The starting design is a 67-residue minibinder directed at mitochondrial transcription termination factor 4 from therian mammals. Every structure and binding outcome here comes from computational prediction, and none has been measured experimentally.

Target sequence: MTQQRIDALVSVLKDRCLFTGQQVTEILYSCPRVLQEDPSALEYKFQYAYFRMGIKQRDLVKTRYFQYSMTKIRQRHVFLERLGLYQTPDKKGQTQICNPSVNSVLRVPEAEFLAKTAHSSQEEFEVFKQLLAREGLEEGEGLSVSEDEESDLADTDGSDDDEDKGRNAEGAEGE

Starting binder sequence: MSLIDEVKKALEKHKGTPKGKRLERLLRFIIAELEEIERLAKRSPERARRRYKQLEKIVINYVEEGQ

A model of the two together, with the target as the first chain:
């Protein structure tokens, strides 16, 4: 790990994500894997939480959000969103529903997430994860997963896109 | 034309304020998201359209300031 890379990551957290110096220190202490991330991927992980999930800097630090992979974050958040159990808050934090806490989405083991937060079966989640992964970007295919569809997902390193490892198979869902 | 233009207009009104800094972060997010949407559109126009609508909703929330 070069000092130049460390400085770039600190600059992203402080200057682009606007964490305080104390918050940056706490992030690096509690989530040391942040130092291994690409700066663009780190910024996007923050943007996703901030704009899509409505989670502010204090809660991102408190919940150790940055320790989670973008894959886990997207899988669990999008799954809840499609079930109507998560709404993107407005900038004042207002929603029509009560969103689950960050810890109930991300900290809990998958079985507990499904039972207590998503109220869904493991089988349904596995199908969803496969659909999400098959909407990946580079492979040449395009099959619906709900019946006999398939597509491969090639994970990127998440530098500037974390669109996820797949796309939905909503061709069957009625758009 | 674009979500970028709307955010840029709002940014000019709030430059140098905490709201302006938030709009700068939003602009960077929009750029990253639009690149992904363009890539996705080649394989799944339906998903790209849905992704764009989600992005549009986010932009409205932050540009319109509680309309």
């Amino acid at each position: 790990m070069t000092q130049q890379r460390i400085d770039a990551l600190v600059s992203v957290l402080k200057d682009r994500c606007l964490f305080t110096g104390q918050q940056v220190t706490e992030i690096l202490y509690s989530c040391p894997r942040v130092l291994q991330e690409d700066p663009s991927a780190l910024e996007y992980k923050f943007q996703y939480a901030y704009f899509r999930m409505g989670i502010k800097q204090r809660d991102l630090v408190k919940t150790r959000y940055f320790q989670y992979s973008m894959t886990k974050i997207r899988q669990r958040h999008v799954f809840l969103e499609r079930l109507g159990l998560y709404q993107t808050p407005d900038k004042k934090g207002q929603t029509q529903i009560c969103n689950p806490s960050v810890n109930s989405v991300l900290r809990v083991p998958e079985a507990e997430f499904l039972a207590k937060t998503a109220h869904s079966s493991q089988e349904e989640f596995e199908v969803f994860k496969q659909l999400l992964a098959r909407e990946g970007l580079e492979e040449g295919e395009g099959l619906s997963v709900s019946e006999d569809e398939e597509s491969d997902l090639a994970d990127t390193d998440g530098s500037d896109d974390d669109e996820d490892k797949g796309r939905n198979a909503e061709g069957a869902e009625g758009e | 034309m674009s979500l970028i233009d709307e955010v840029k207009k709002a940014l000019e009104k709030h430059k140098g304020t905490p709201k302006g800094k938030r709009l700068e972060r939003l602009l960077r997010f929009i750029i990253a998201e639009l690149e992904e949407i363009e890539r996705l559109a080649k394989r799944s126009p339906e998903r790209a359209r849905r992704r764009y609508k989600q992005l549009e909703k986010i932009v409205i929330n932050y540009v319109e300031e509680g309309q």

The binder lays its second and third helices against the target. Its Leu26, Phe29, Ile58 and Tyr62 gather around the target's Phe51, with Phe29 also reaching the target's Tyr44 and Gln47. Salt bridges join binder Arg28 to target Glu43 and binder Arg47 to target Glu135, while binder Arg51 sits near two like charges, target Arg52 and Arg74.

## Step 1: F29E and Y62H

With F29E and Y62H, predicted affinity is lower than for the starting design. Both original rings rest on target Phe51, and the variant has no reliable pose. A charged glutamate and a smaller, more polar histidine probably cover this aromatic surface poorly, though their effects cannot be separated.

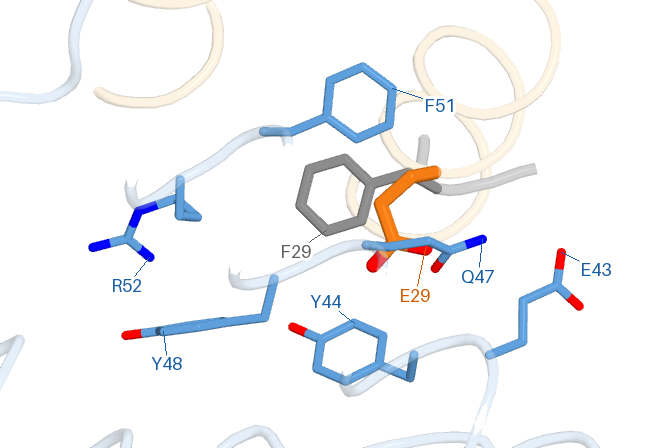
F29E, overlaid on the earlier pose near target Tyr44, Gln47 and Phe51, with the old side chain gray, the new one orange and target residues blue. The close-ups each come from a single predicted structure, whose polar contacts are dashed; the text goes by what most predictions agree on, which may be fewer bonds.

## Step 2: R51K

R51K is computed to be favorable and gives the best design so far. Where binder Arg51 lies close to target Arg52 and Arg74, the lysine only grazes Arg52, and binder Glu36 gains a salt bridge to target Arg74. The charge is unchanged, but the slimmer side chain may crowd this positive patch less.

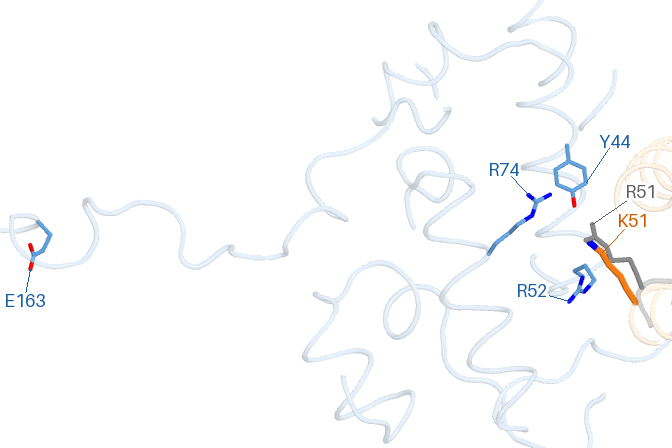
R51K beside target Arg52 and Arg74.

## Step 3: L26M and R43K

Combining L26M with R43K makes predicted affinity much lower, and the pair is dropped. Binder Leu26 lies against target Phe51, whereas binder Arg43 has no consistent partner. Flexible methionine may replace leucine poorly, but without a dependable pose for the variant, the cause stays open.

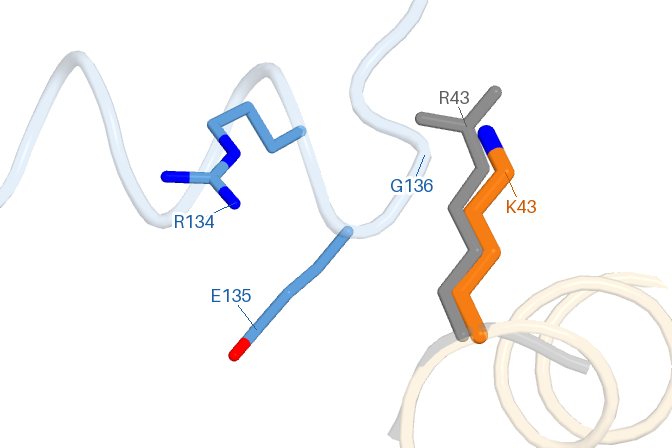
R43K, overlaid on the earlier pose near target Arg134 and Glu135.

## Step 4: R47Y and K51E

R47Y and K51E together leave predicted affinity about the same, and neither is kept. Binder position 47 loses its salt bridge to target Glu135, and the tyrosine finds no lasting contact. The pose shifts, with binder Glu51 and Glu33 both pairing with target Arg52, while binder Glu36 parts from target Arg74. The gains and losses may roughly cancel.

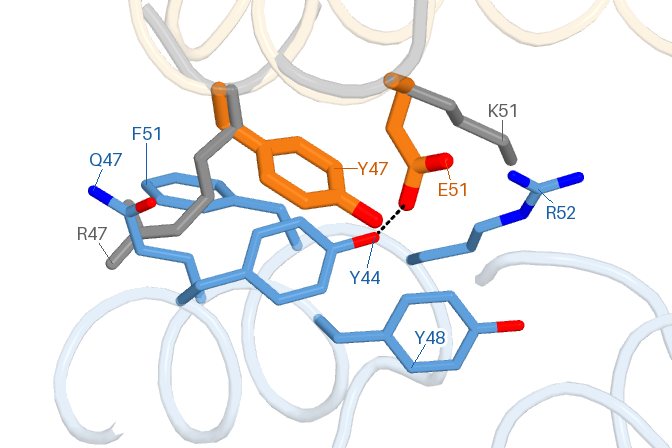
R47Y and K51E, with the old binder overlaid on the new pose and target Tyr44, Phe51 and Arg52 drawn.

## Step 5: R47N and I58A

The pair R47N and I58A is computed to be strongly unfavorable, and no trustworthy pose emerges. Asparagine cannot reproduce the salt bridge from binder Arg47 to target Glu135. Alanine removes most of the side chain that binder Ile58 sets against target Phe51, Arg52 and Thr88. Either loss could matter.

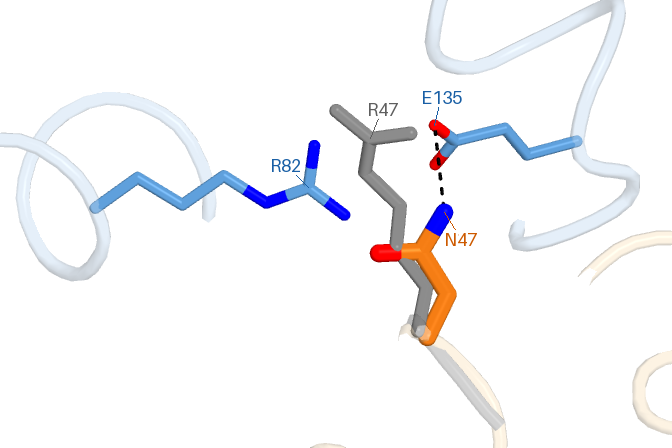
R47N near target Arg82 and Glu135.

## Step 6: F29Y and Q54R

Predicted affinity is lower with F29Y and Q54R, and the variant's placement is uncertain. Binder Phe29 fits among target Tyr44, Gln47, Phe51 and Arg52, where an added hydroxyl may be hard to accommodate. Binder Gln54 hydrogen-bonds to target Arg52 and Glu81, so arginine there could bring positive charges together.

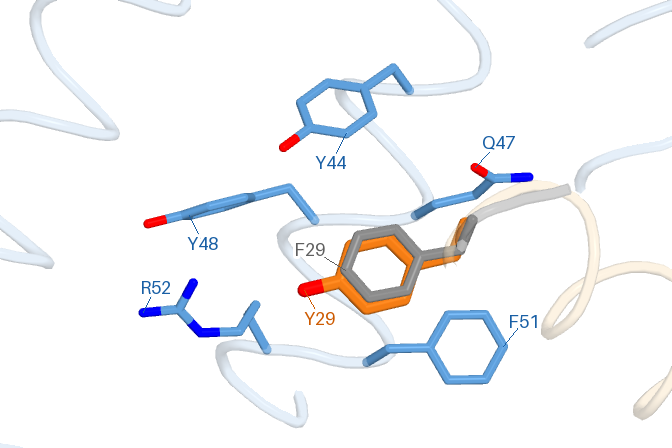
F29Y, overlaid on the earlier pose among target Tyr44, Gln47, Phe51 and Arg52.

## Step 7: R47Y and N61D

When R47Y is paired with N61D, predicted affinity is much higher, making this the best design so far. Binder Tyr47 trades the salt bridge for packing against target Leu132 and Glu135, and removes a positive charge near target Arg82. Binder Asp61 keeps the asparagine's contacts with target Asp90 and Lys91 and adds a hydrogen bond from its own backbone to Lys91.

The gain comes despite the like charge of target Asp90 and the loss of binder Gln54's hydrogen bonds to target Arg52 and Glu81. Neither mutation is tried alone, so they share the credit.

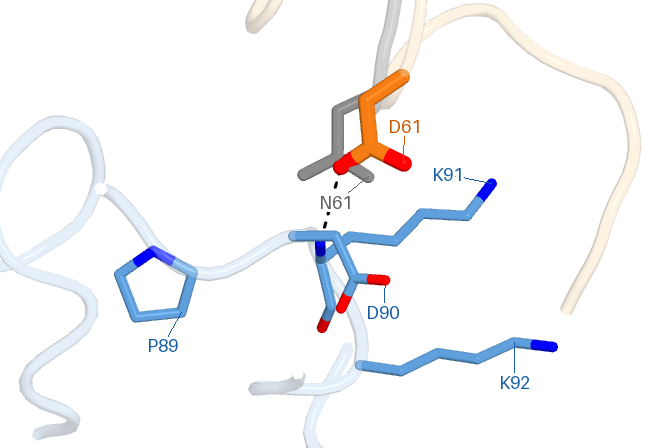
N61D beside target Asp90 and Lys91.

## Step 8: Y47R and I58V

Y47R with I58V is computed to be strongly unfavorable. Binder Arg47 recovers its salt bridge to target Glu135 but lacks the tyrosine's contact with target Leu132. Binder Val58, one carbon smaller than isoleucine, still touches target Phe51 but no longer Arg52 or Thr88, and binder Gln54 loses a hydrogen bond to that threonine. The restored bridge apparently cannot repay these losses.

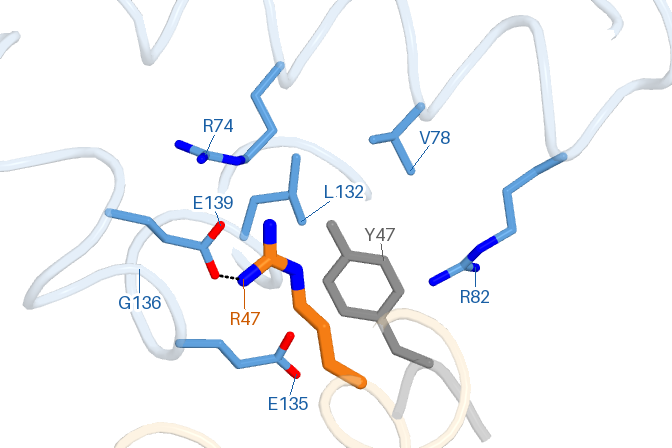
Y47R near target Arg82, Leu132 and Glu135.

## Step 9: I30V and K51E

I30V and K51E give higher predicted affinity, and both are carried forward. Binder position 30 has no regular target contact before or after. At binder position 51, a lysine near target Arg74 gives way to a glutamate that forms a salt bridge with target Arg52. This charge reversal is the likelier source of the gain, although it places the new acid near target Glu81.

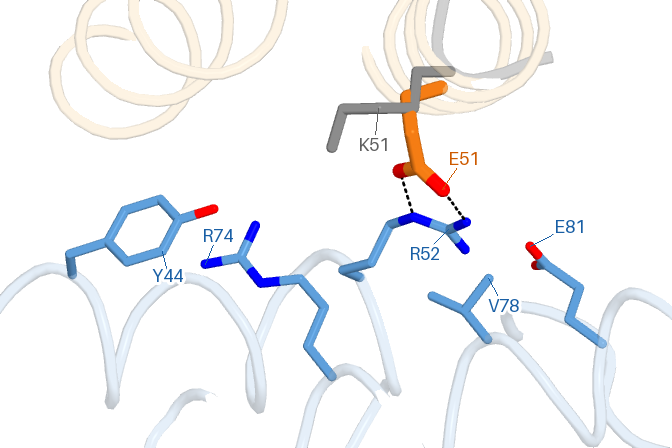
K51E among target Arg52, Arg74 and Glu81.

## Step 10: I58F and Y62S

Introducing I58F and Y62S leaves predicted affinity much lower, with no well-defined pose. Binder Ile58 and Tyr62 both contact target Phe51, and the tyrosine also meets target Lys91. The bulkier phenylalanine may fit badly, while serine strips away a broad packing surface.

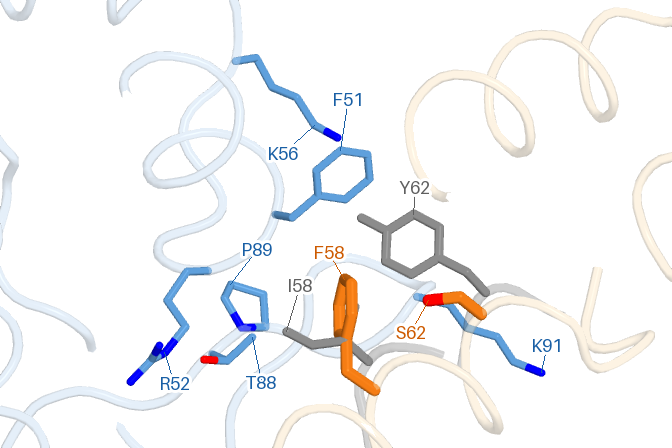
I58F and Y62S near target Phe51, Thr88 and Lys91.

## Step 11: R25S and A32H

R25S together with A32H is computed to be favorable and yields the best design so far. Binder Arg25 lies across target Leu18 and Phe51, whereas the small serine hydrogen-bonds to target Glu43 and Gln47. Binder His32 contacts target Tyr44, as the alanine does.

The pose shifts, bringing binder Lys21 and Arg22 onto target Leu18 and letting Arg22 hydrogen-bond to target Tyr50, while binder Gln54 and Glu64 lose contacts. Removing a long side chain may let the helix settle better, though the histidine could also contribute.

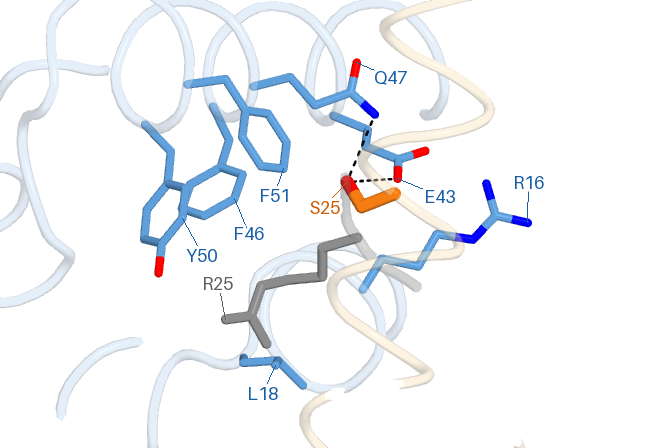
R25S near target Leu18, Glu43, Gln47 and Phe51.

## Step 12: P18W and S44Y

With P18W and S44Y, predicted affinity is lower. Binder Trp18 makes fuller contact with target Leu18 than proline does, but the tyrosine in the binder's loop exchanges serine's hydrogen bond to target Glu135 for packing on target Arg134. The binder moves, losing among other contacts the salt bridge from its Glu33 to target Arg52. The added bulk seems to cost more than it gains.

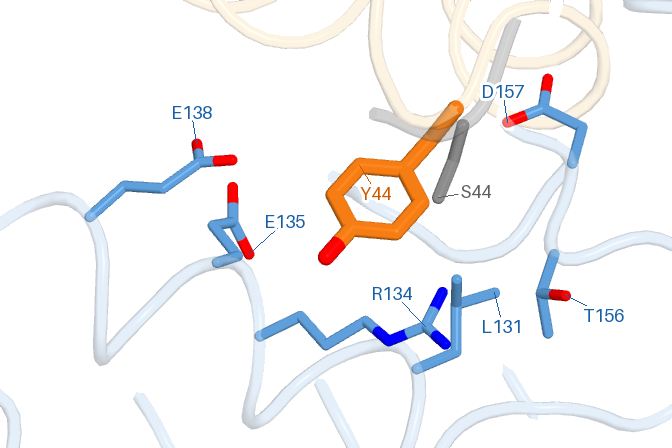
S44Y, with the old binder overlaid on the new pose, near target Arg134 and Glu135.

## Step 13: S44N

S44N is computed to be roughly neutral, so the serine stays. Asparagine packs less against target Glu135 but preserves the hydrogen bond to it, suggesting that a small polar side chain is enough here.

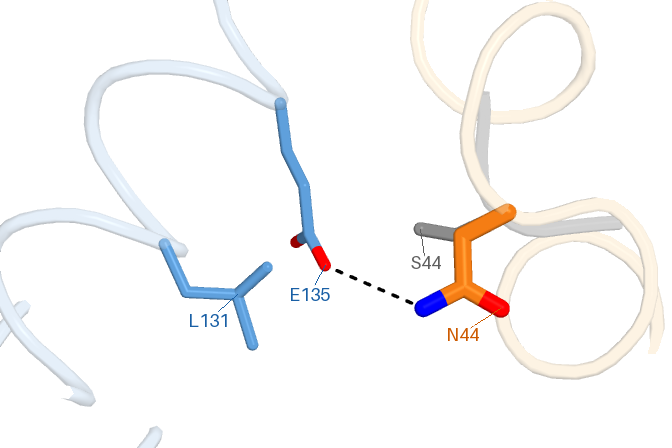
S44N near target Leu131 and Glu135.

## Step 14: E51K

On its own, E51K is computed to be unfavorable. The salt bridge from binder position 51 to target Arg52 becomes a meeting of like charges. Binder Glu36 regains target Arg74 and binder Gln54 gains hydrogen bonds, but these appear not to compensate. This single reversal supports the reading that glutamate helps in step 9.

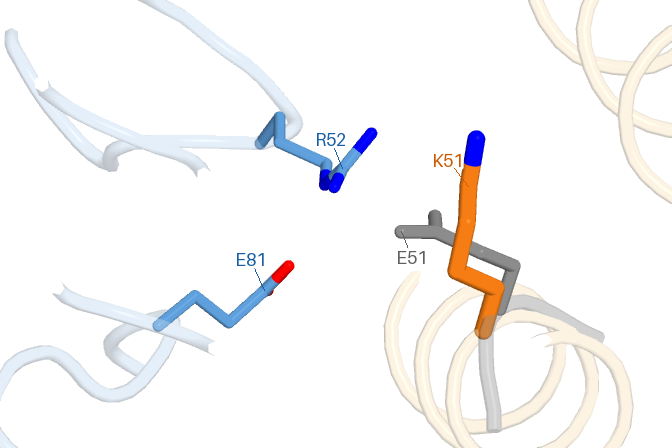
E51K beside target Arg52 and Glu81.

## Step 15: R39H and D61Y

Predicted affinity is essentially unchanged by R39H and D61Y, which are not retained. Binder His39 gives up the arginine's salt bridge to target Glu138. Binder Tyr61 loses the hydrogen bond to the backbone of target Lys91 but spreads along target Lys91, Lys92 and Gly93. Broader packing may offset the missing polar contacts.

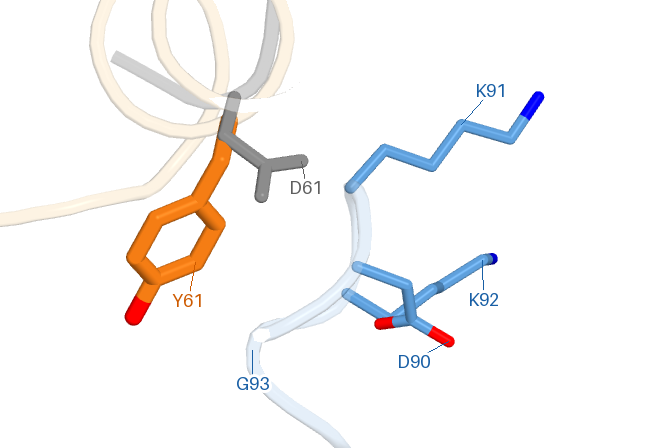
D61Y along target Asp90, Lys91, Lys92 and Gly93.

## Step 16: R43K and I58F

R43K combined with I58F gives much lower predicted affinity. Binder Lys43 still hydrogen-bonds to the backbone of target Arg134, and binder Phe58 still contacts target Phe51 and Thr88, so the local contacts do not explain the drop. Elsewhere, binder Arg39, Ser44 and Asp61 lose contacts, perhaps reflecting a poorer overall fit.

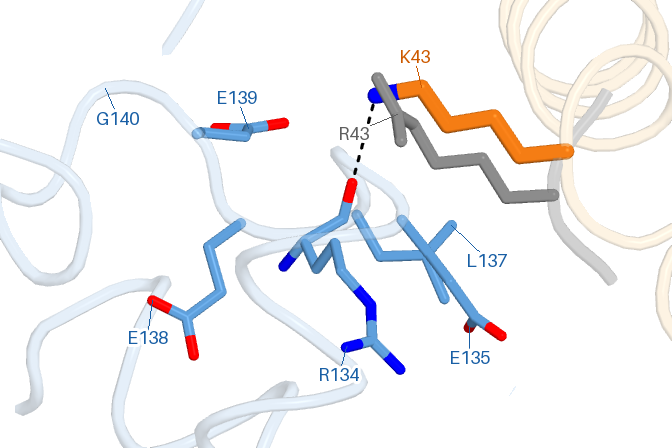
R43K near target Arg134, Glu135 and Glu138.

## Step 17: F29L

F29L is computed to be unfavorable. Leucine meets the same target residues as phenylalanine, namely Tyr44, Gln47 and Phe51, but binder Glu33 loses its salt bridge to target Arg52, and binder Arg39 and Gln54 lose packing. A flat ring probably fills this aromatic site better than a smaller, branched side chain.

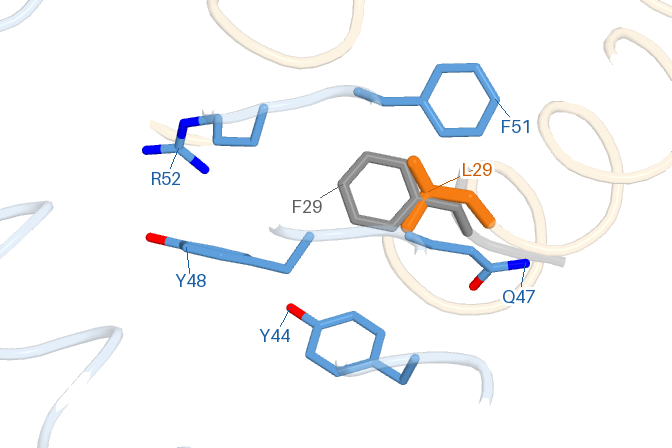
F29L among target Tyr44, Gln47 and Phe51.

## The resulting design

The best design overall comes from step 11 and differs from the start by R25S, I30V, A32H, R47Y, R51E and N61D. Its predicted affinity is much higher than the starting design's, and its interface is modelled with confidence.

Final binder sequence: MSLIDEVKKALEKHKGTPKGKRLESLLRFVIHELEEIERLAKRSPEYARREYKQLEKIVIDYVEEGQ

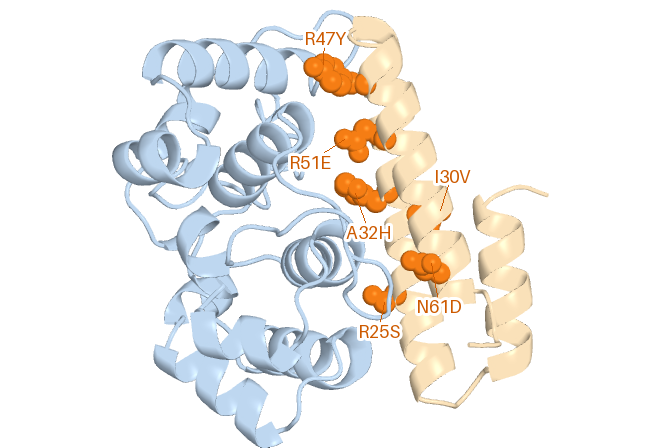
The final complex, with the target pale blue, the binder pale orange and the side chains that differ from the start as orange spheres.

## What the target wants

The predictions favor a hydrophobic cluster around target Phe51, built from binder Leu26, Phe29, Ile58 and Tyr62. Phenylalanine outperforms leucine at position 29, and every variant that replaces Ile58, with something smaller or larger, has much lower predicted affinity, though each carries a second mutation.

Around this cluster, the predictions favor glutamate at binder position 51, joining binder Glu33 against target Arg52, and a small hydrogen-bonding residue at binder position 44, facing target Glu135. Binder Tyr47, which finally rests on target Arg82, and Asp61, at the target's Lys91 loop, are supported as a pair. So are binder Ser25, by target Glu43 and Gln47, and His32, on target Tyr44.

The predictions argue against positive charge facing target Arg52 and against reshaping the hydrophobic cluster or making it more polar. More tentatively, they disfavor large rings at binder positions 18 and 44 and lysine in place of binder Arg43, changes seen only in combination.